Student: Which surface of the target does the binder cover?

Tutor: A mostly helical patch, with an adjoining strand and loops, on the methionine synthase activation domain from Bacillota. All structures and binding changes here are computed, with none confirmed by measurement.

Student: The target sequence is: MIKETALKYLGHTGQNITEDMERLLDECVKEVRQVSQPKVISKRFDLSAEPLKIKDLDLCLPGEQLKDAFAQCTHCLLLGATLGITLERKIKYYGKINMTKAAVMDAVSSAYLEEYCDEYEEGLGYPNRTFRLCPGYGDIPLSFNREIARALDIGKRLGITLTPDNLMIPQKSMLGLIGIGAPKRKKQCGQCVMREDCPFRKRGQRCY

The starting 73-residue minibinder, our first working design, is: MTEQQEIALRFAYRFARGDAEEALEMLREAAETAEELGDEKYEEARELYDFLKDNFGDDPEALHEFFRRRAGV

The predicted pose of the binder on its target:
Amino acid sequence: MIKETALKYLGHTGQNITEDMERLLDECVKEVRQVSQPKVISKRFDLSAEPLKIKDLDLCLPGEQLKDAFAQCTHCLLLGATLGITLERKIKYYGKINMTKAAVMDAVSSAYLEEYCDEYEEGLGYPNRTFRLCPGYGDIPLSFNREIARALDIGKRLGITLTPDNLMIPQKSMLGLIGIGAPKRKKQCGQCVMREDCPFRKRGQRCY
Amino acid sequence: MTEQQEIALRFAYRFARGDAEEALEMLREAAETAEELGDEKYEEARELYDFLKDNFGDDPEALHEFFRRRAGV
């Protein structure tokens, strides 16, 4: 739920929140949905192993995290999404006049972007897929954003630009990878015999 | 620090993407704007900015470390 995810982003650890904060969260959810100009695109590519790479781009995938997560995958999706610059400008405006609301808007925006991407991915219809993996998390270098940006033409298609430090503008944007496994023969959850009660499954997340 | 000051500090550092000098500038601008608007929270915002400026304003590394410790979890 967007509100629960936003509270985590705000550093909430399970303590009760005030009625004023609950009201502010509700207002911010509504405003973020109204102000956002969400866009999402993806493109599917064939993978080859050893080295792990996207064949048509001759692009090696970096790091142990991708190597492990994509070990049984035949394809890779590259994805890009943004909530647009208008939302970012509004958060910056609130940062000047009401920094508490800015913080809540910021957290809700991150939660909304994640929800938007999750719903898009579900709609693509790949039941045997990894979770979305993003440059800058784990051992995937932030510089890999440039390879995804080139592959998807994100400037033209999404209005996303990269700083010299490989950070996205607008900030509420995502570039990521999803591994696509072979249908029907997937054994990863079955090999993890402990995990019918897996926290990732219960939250709508996958181990990979 | 008050809860509102903690929220402000964490937001500024996150929105500035870890640039402590930019985060400090954001806090300065928020305090000035609150004063201009007659916001009741002006004093809390000004106190936070003054504290950071007085203790870390001439030492970018110390400023960054203070933000990192409190905003980084």
């Amino acid at each position: 739920m967007i509100k629960e995810t936003a509270l985590k982003y705000l550093g909430h650890t399970g303590q009760n929140i005030t009625e004023d904060m609950e009201r502010l969260l509700d207002e911010c959810v509504k405003e973020v949905r109204q102000v956002s100009q969400p866009k999402v695109i993806s493109k599917r590519f064939d993978l080859s192993a050893e080295p792990l790479k996207i064949k048509d781009l001759d692009l090696c995938l970096p790091g142990e995290q991708l190597k492990d997560a994509f070990a049984q995958c035949t394809h890779c999706l590259l994805l890009g999404a943004t909530l647009g610059i208008t939302l970012e400008r509004k958060i910056k405006y609130y940062g000047k006049i009401n920094m508490t609301k800015a913080a809540v808007m910021d957290a809700v925006s991150s939660a909304y972007l994640e929800e938007y991407c999750d719903e898009y991915e579900e709609g693509l219809g790949y039941p045997n897929r990894t979770f979305r993996l993003c440059p800058g998390y784990g051992d995937i270098p932030l510089s890999f954003n440039r390879e995804i940006a080139r592959a998807l033409d994100i400037g033209k298609r999404l209005g996303i630009t990269l700083t010299p430090d490989n950070l996205m503008i607008p900030q509420k944007s995502m570039l990521g990878l999803i591994g696509i496994g072979a249908p029907k023969r997937k054994k990863q959850c079955g090999q993890c015999v402990m995990r019918e009660d897996c926290p990732f499954r219960k939250r709508g997340q996958r181990c990979y | 620090m008050t809860e509102q000051q903690e929220i402000a500090l964490r937001f500024a550092y996150r929105f500035a993407r870890g640039d402590a000098e930019e985060a400090l500038e954001m806090l300065r601008e928020a305090a000035e704007t609150a004063e201009e608007l007659g916001d009741e929270k002006y004093e809390e915002a000004r106190e936070l900015y003054d504290f950071l400026k007085d203790n870390f304003g001439d030492d970018p590394e110390a400023l960054h470390e203070f933000f990192r410790r409190r905003a980084g979890v």

True or false: with the binder substitutions p.Phe15Tyr and p.Arg17His, it binds less well.

Tutor: True, it is predicted to bind less well. Binder Phe15 lies against target Ile91, Lys92 and Gln171, while loop residue Arg17 meets target Leu167 and Gln171 and hydrogen-bonds to the Met168 backbone. The variant has no reliable pose, so its new contacts are unknown.

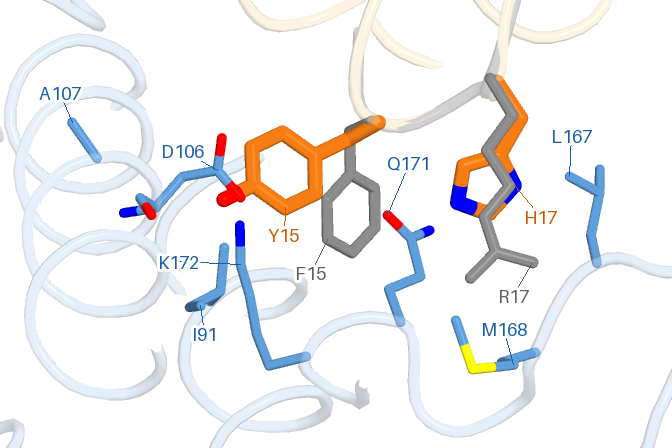
Substitutions p.Phe15Tyr and p.Arg17His, laid onto the earlier pose near target Ile91, Leu167 and Gln171, with old side chains gray, new ones orange and target residues blue. The close-ups each come from a single predicted structure, whose polar contacts are dashed; only those that persist from model to model count as bonds in the text.

Student: Sort p.Gln4Asn, p.Ala8Phe and p.Phe15Asn together: stronger, weaker or unchanged?

Tutor: Weaker, by prediction. On binder helix 1, Gln4 hydrogen-bonds to target Thr100 and Ala8 rests on target Met99. Shortening one, enlarging the other and removing the ring at 15 could each matter, but the variant cannot be placed confidently.

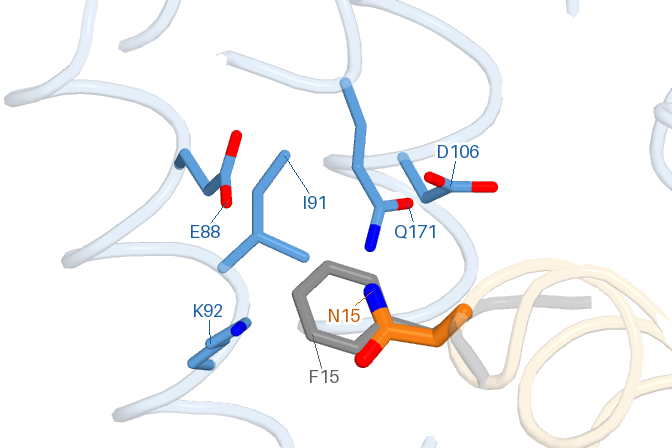
Substitution p.Phe15Asn beside target Ile91, Lys92 and Gln171.

Student: Do p.Gln4Leu and p.Ala12Glu leave the target bound more firmly?

Tutor: No, far less firmly in the model, with no dependable pose. Leucine's side chain cannot hydrogen-bond to target Thr100, and glutamate puts a charge where binder Ala12 grazes the target's nonpolar Met99. Either may be costly.

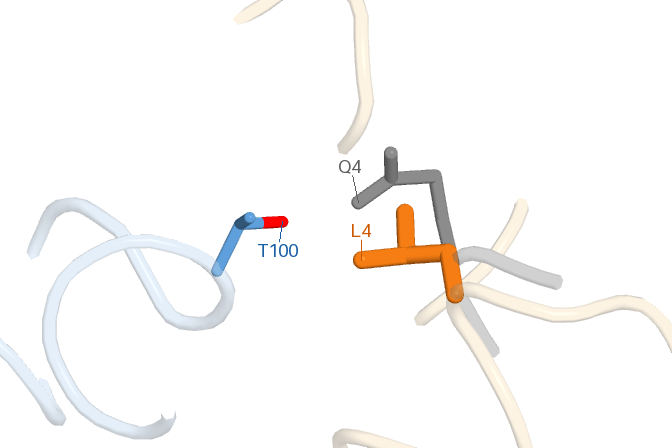
Substitution p.Gln4Leu beside target Thr100.

Student: Is the variant with p.Ala8Gly, p.Arg14Asn and p.Arg17Lys an upgrade?

Tutor: No, it is a large predicted downgrade, and its placement is uncertain. Binder Arg14, on helix 1, forms a salt bridge with target Asp106 that asparagine cannot make. Glycine may also loosen the helix, and lysine only partly mimics arginine's hydrogen bonding.

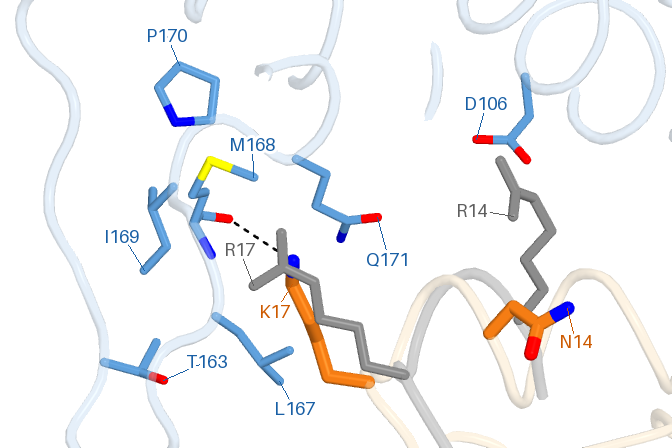
Substitutions p.Arg17Lys and p.Arg14Asn near target Asp106, Leu167 and Gln171.

Student: What does p.Leu27Phe do to affinity?

Tutor: It leaves predicted affinity about the same. Either side chain on binder helix 2 meets target Met99, suggesting some tolerance among hydrophobic shapes. Some contacts elsewhere disappear, including binder Gln4's bond to target Thr100. We keep the starting design.

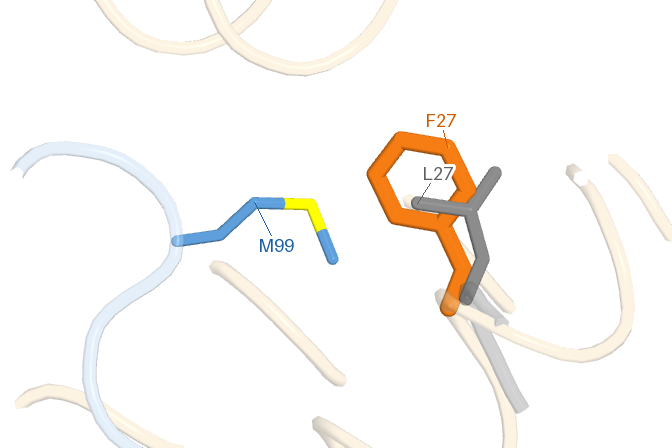
Substitution p.Leu27Phe beside target Met99.

Student: Is binding enhanced by p.Phe15Gln, p.Ala20Gly and p.Asp39Ala?

Tutor: No, predicted binding is diminished, and no clear pose emerges. Binder Ala20 in helix 2 and Asp39 in a loop have no steady target contacts, so losing Phe15's ring is the likeliest cause, though it is not isolated.

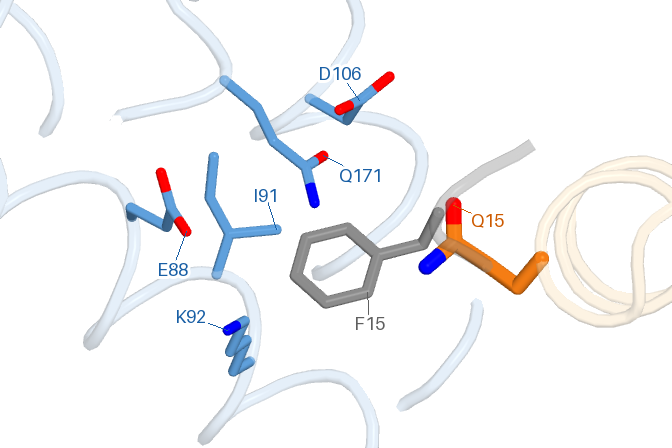
Substitution p.Phe15Gln beside target Ile91, Lys92 and Gln171.

Student: True or false: with p.Phe11Leu, the binder falls short of the working design.

Tutor: True, it is expected to bind far less well. Binder Phe11, on helix 1, nestles among target Ile91, Gly95, Met99, Ala102, Ala103 and Asp106. Leucine yields no trustworthy pose, which suggests that this site needs the broad ring as well as hydrophobicity.

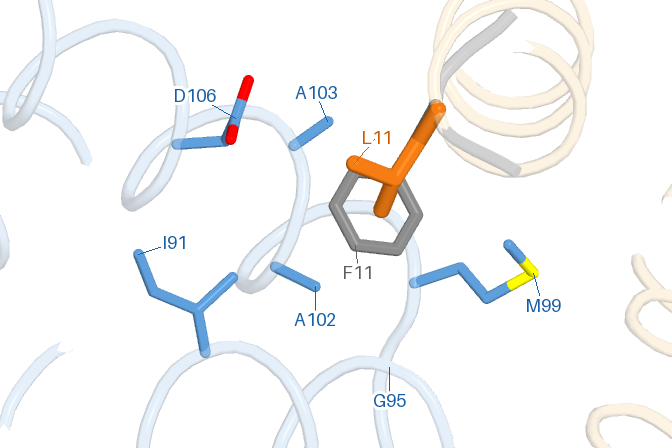
Substitution p.Phe11Leu among target Ile91, Met99 and Ala103.

Student: Where does p.Arg14Tyr belong: stronger, weaker or unchanged?

Tutor: Much weaker, in the prediction. Tyrosine cannot keep the salt bridge to target Asp106, and its rigid ring may fit poorly where flexible arginine lies. Without a settled pose, charge and shape cannot be separated.

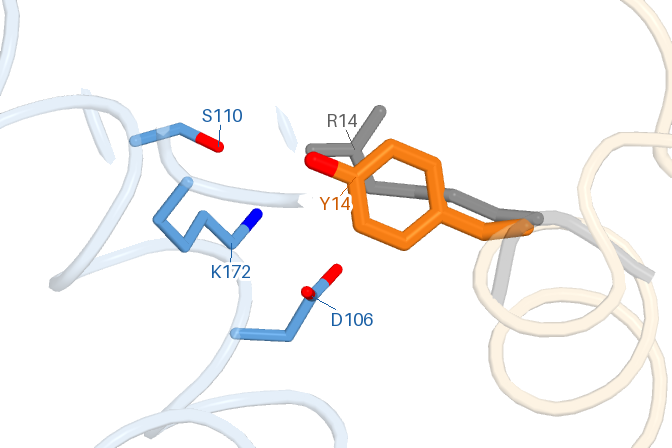
Substitution p.Arg14Tyr, laid onto the earlier pose near target Asp106, Ser110 and Lys172.

Student: Is the target held more firmly with p.Phe15Ala and p.Glu29Gln?

Tutor: No, far less firmly, as modelled, and the placement is unresolved. Binder Glu29, on helix 2, only brushes target Lys96. The larger loss is plausibly at 15, where a methyl group cannot cover what the ring does.

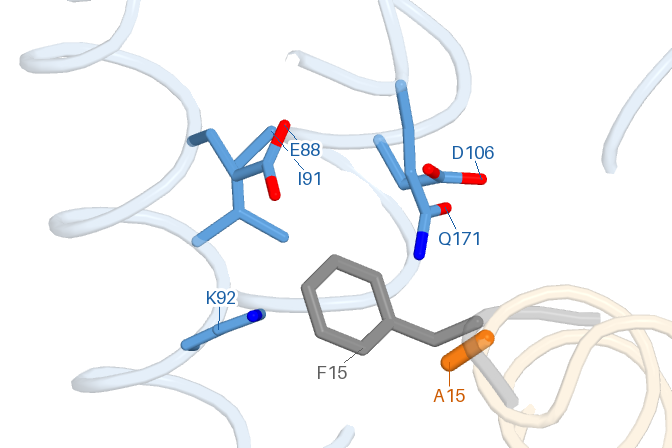
Substitution p.Phe15Ala beside target Ile91, Lys92 and Gln171.

Student: Are p.Phe11Lys, p.Phe15Glu and p.Arg17Leu an upgrade?

Tutor: No, they are a steep computed downgrade, without a credible pose. Both binder rings that meet target Ile91 become charged groups, which are probably costly to bury, and position 17 loses its polar tip.

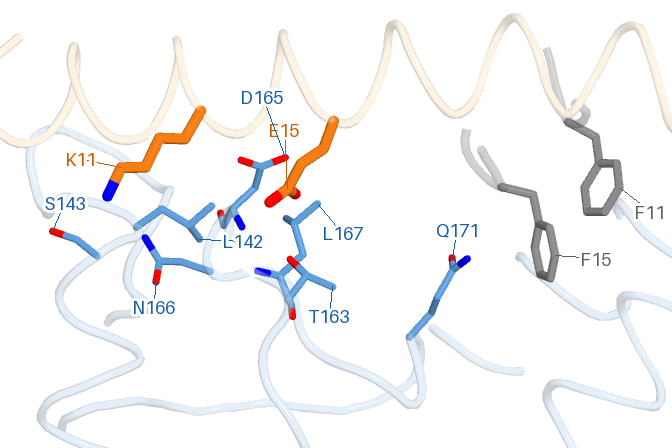
Substitutions p.Phe11Lys and p.Phe15Glu, laid onto the earlier pose, with target Asp165, Leu167 and Gln171.

Student: What do p.Leu27Ile and p.Leu37Arg do to affinity?

Tutor: They raise predicted affinity, and both enter the working design. On binder helix 2, Ile27 touches target Met99 less than leucine does, while Arg37 keeps the contact with target Ile97. Binder Phe15 gains target Glu88, and binder Tyr42 packs against Ile97 and bonds to its backbone, although Phe11 loses target Gly95. The benefit may therefore be indirect.

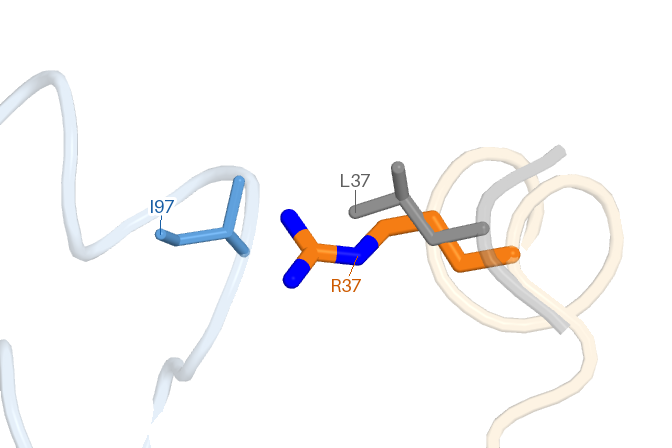
Substitution p.Leu37Arg beside target Ile97.

Student: Do p.Met26Ala and p.His64Glu enhance binding?

Tutor: No, computed binding is greatly diminished, with no reliable pose. Binder Met26 on helix 2 merely skims target Met99, and His64 on binder helix 4 has no steady target contact. The contacts do not explain this result.

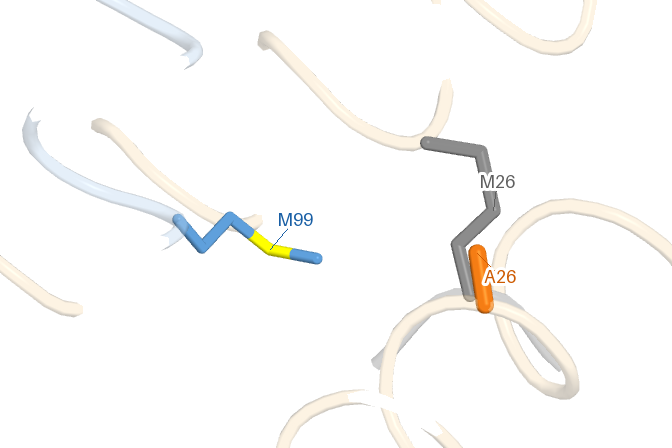
Substitution p.Met26Ala beside target Met99.

Student: True or false: p.Phe15Thr, p.Ala30Gln and p.Thr33Trp weaken binding.

Tutor: True, and the predicted loss is large. On binder helix 2, Ala30 lightly touches target Gly95, Lys96 and Met99, while Thr33 rests on target Lys96 and Ile97. Bigger residues may crowd this stretch just as the ring at 15 is lost, but no firm pose confirms that.

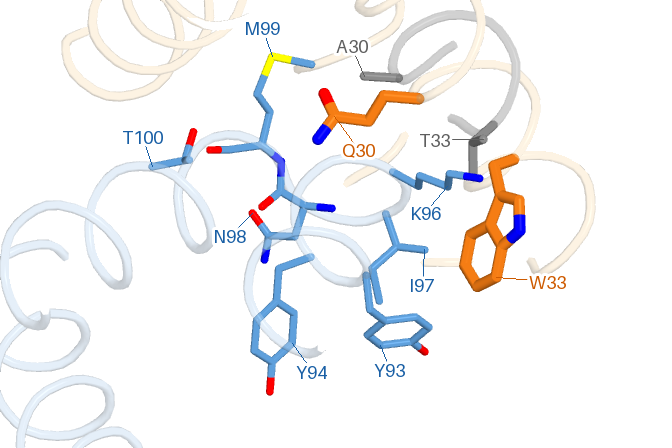
Substitutions p.Ala30Gln and p.Thr33Trp near target Lys96, Ile97 and Met99.

Student: Sort the variant with p.Arg10Met, p.Lys41Glu and p.Ala45Leu: stronger, weaker or unchanged?

Tutor: Stronger, by prediction, so all three are carried forward. On binder helix 1, Met10 packs against target Leu10, replacing arginine's bond to that residue's backbone. On binder helix 3, Glu41 now grazes target Asn98 and Thr100, and Leu45 grazes target Met99. Binder Ala30 also settles onto Met99, so broader nonpolar contact may help. Binder Arg14 gains a bond to the target's Tyr9 backbone and loses its Asp106 salt bridge, which thus appears dispensable.

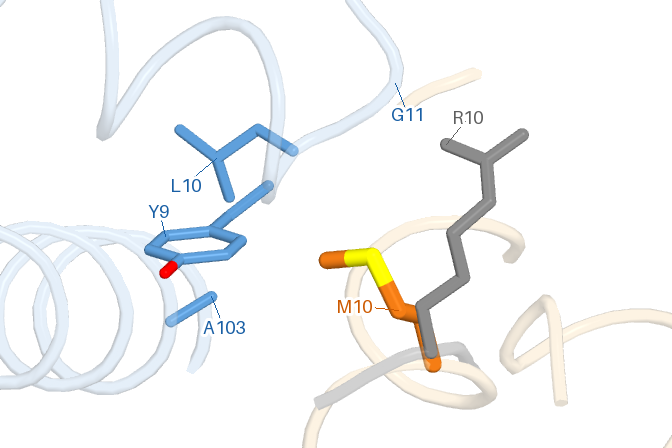
Substitution p.Arg10Met near target Tyr9, Leu10 and Ala103.

Student: Do p.Ile7Arg, p.Phe15Tyr and p.Arg17Ala give a firmer hold?

Tutor: No, the modelled hold is less firm, and the pose shifts. On binder helix 1, Arg7 bonds to the target's Leu10 backbone, whereas isoleucine skims target Thr100 and Ala103. Binder Tyr15 adds a bond to target Asp106. However, binder Ala17 meets only target Ile169, giving up Leu167, Met168 and Gln171, and binder Met10 and Phe11 lose some packing. Those losses may outweigh the new bonds.

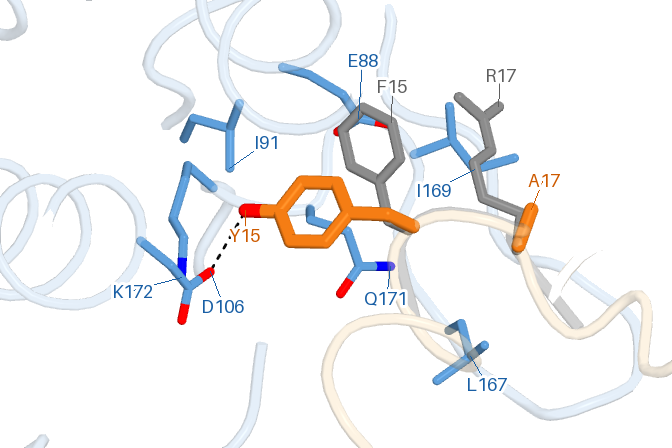
Substitutions p.Phe15Tyr and p.Arg17Ala near target Asp106, Ile169 and Gln171, with the old binder laid onto the new pose.

Student: Is p.Ala8Leu an upgrade over the working design?

Tutor: Yes, it is a predicted upgrade, and it is kept. In the working design, Ala8 hardly reaches target Met99, whereas leucine packs against both Met99 and Thr100. Binder Glu41 also gains hydrogen bonds to the backbone of both and to Thr100's side chain. This substitution stands alone, so it earns the credit, probably by filling spare room.

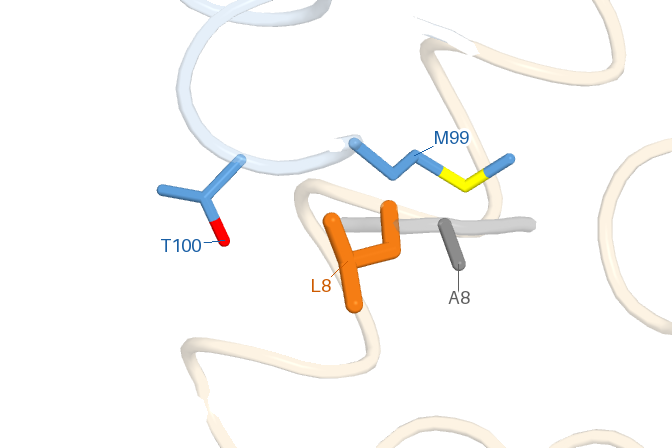
Substitution p.Ala8Leu beside target Met99 and Thr100.

Student: Which design is best overall?

Tutor: The one carrying p.Ala8Leu, p.Arg10Met, p.Leu27Ile, p.Leu37Arg, p.Lys41Glu and p.Ala45Leu. It is predicted to bind far better than the start, with a confidently modelled interface. Its sequence is: MTEQQEILLMFAYRFARGDAEEALEMIREAAETAEERGDEEYEELRELYDFLKDNFGDDPEALHEFFRRRAGV

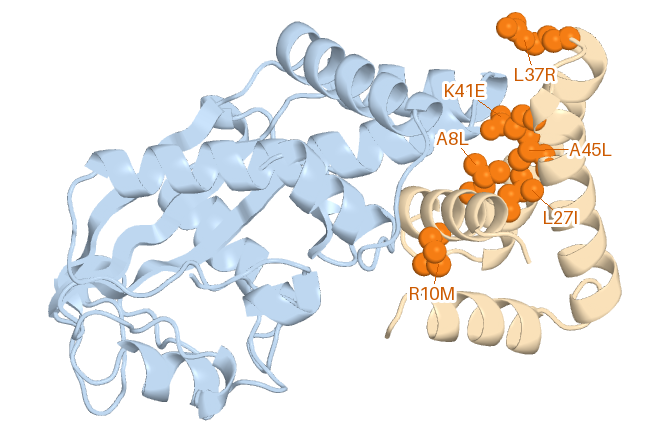
The final complex, with the target pale blue, the binder pale orange and side chains that differ from the start as orange spheres.

Student: What does this target want from a binder?

Tutor: The predictions favor phenylalanines at binder positions 11 and 15, around target Ile91, though only Phe11 is tested alone. They favor surrounding target Met99 with nonpolar side chains: binder Leu8, Ile27, Ala30 and Leu45. Polar partners border this core, with binder Gln4 and Glu41 bonding to target Thr100, and binder Arg14 and Arg17 reaching the target backbone at Tyr9 and Met168.

They argue against leucine at 11 and tyrosine at 14. Less directly, since these changes come in groups, they disfavor replacing Phe15 or Arg17, putting charge at 11 or 12, adding bulk at 30 and 33, and pairing p.Met26Ala with p.His64Glu.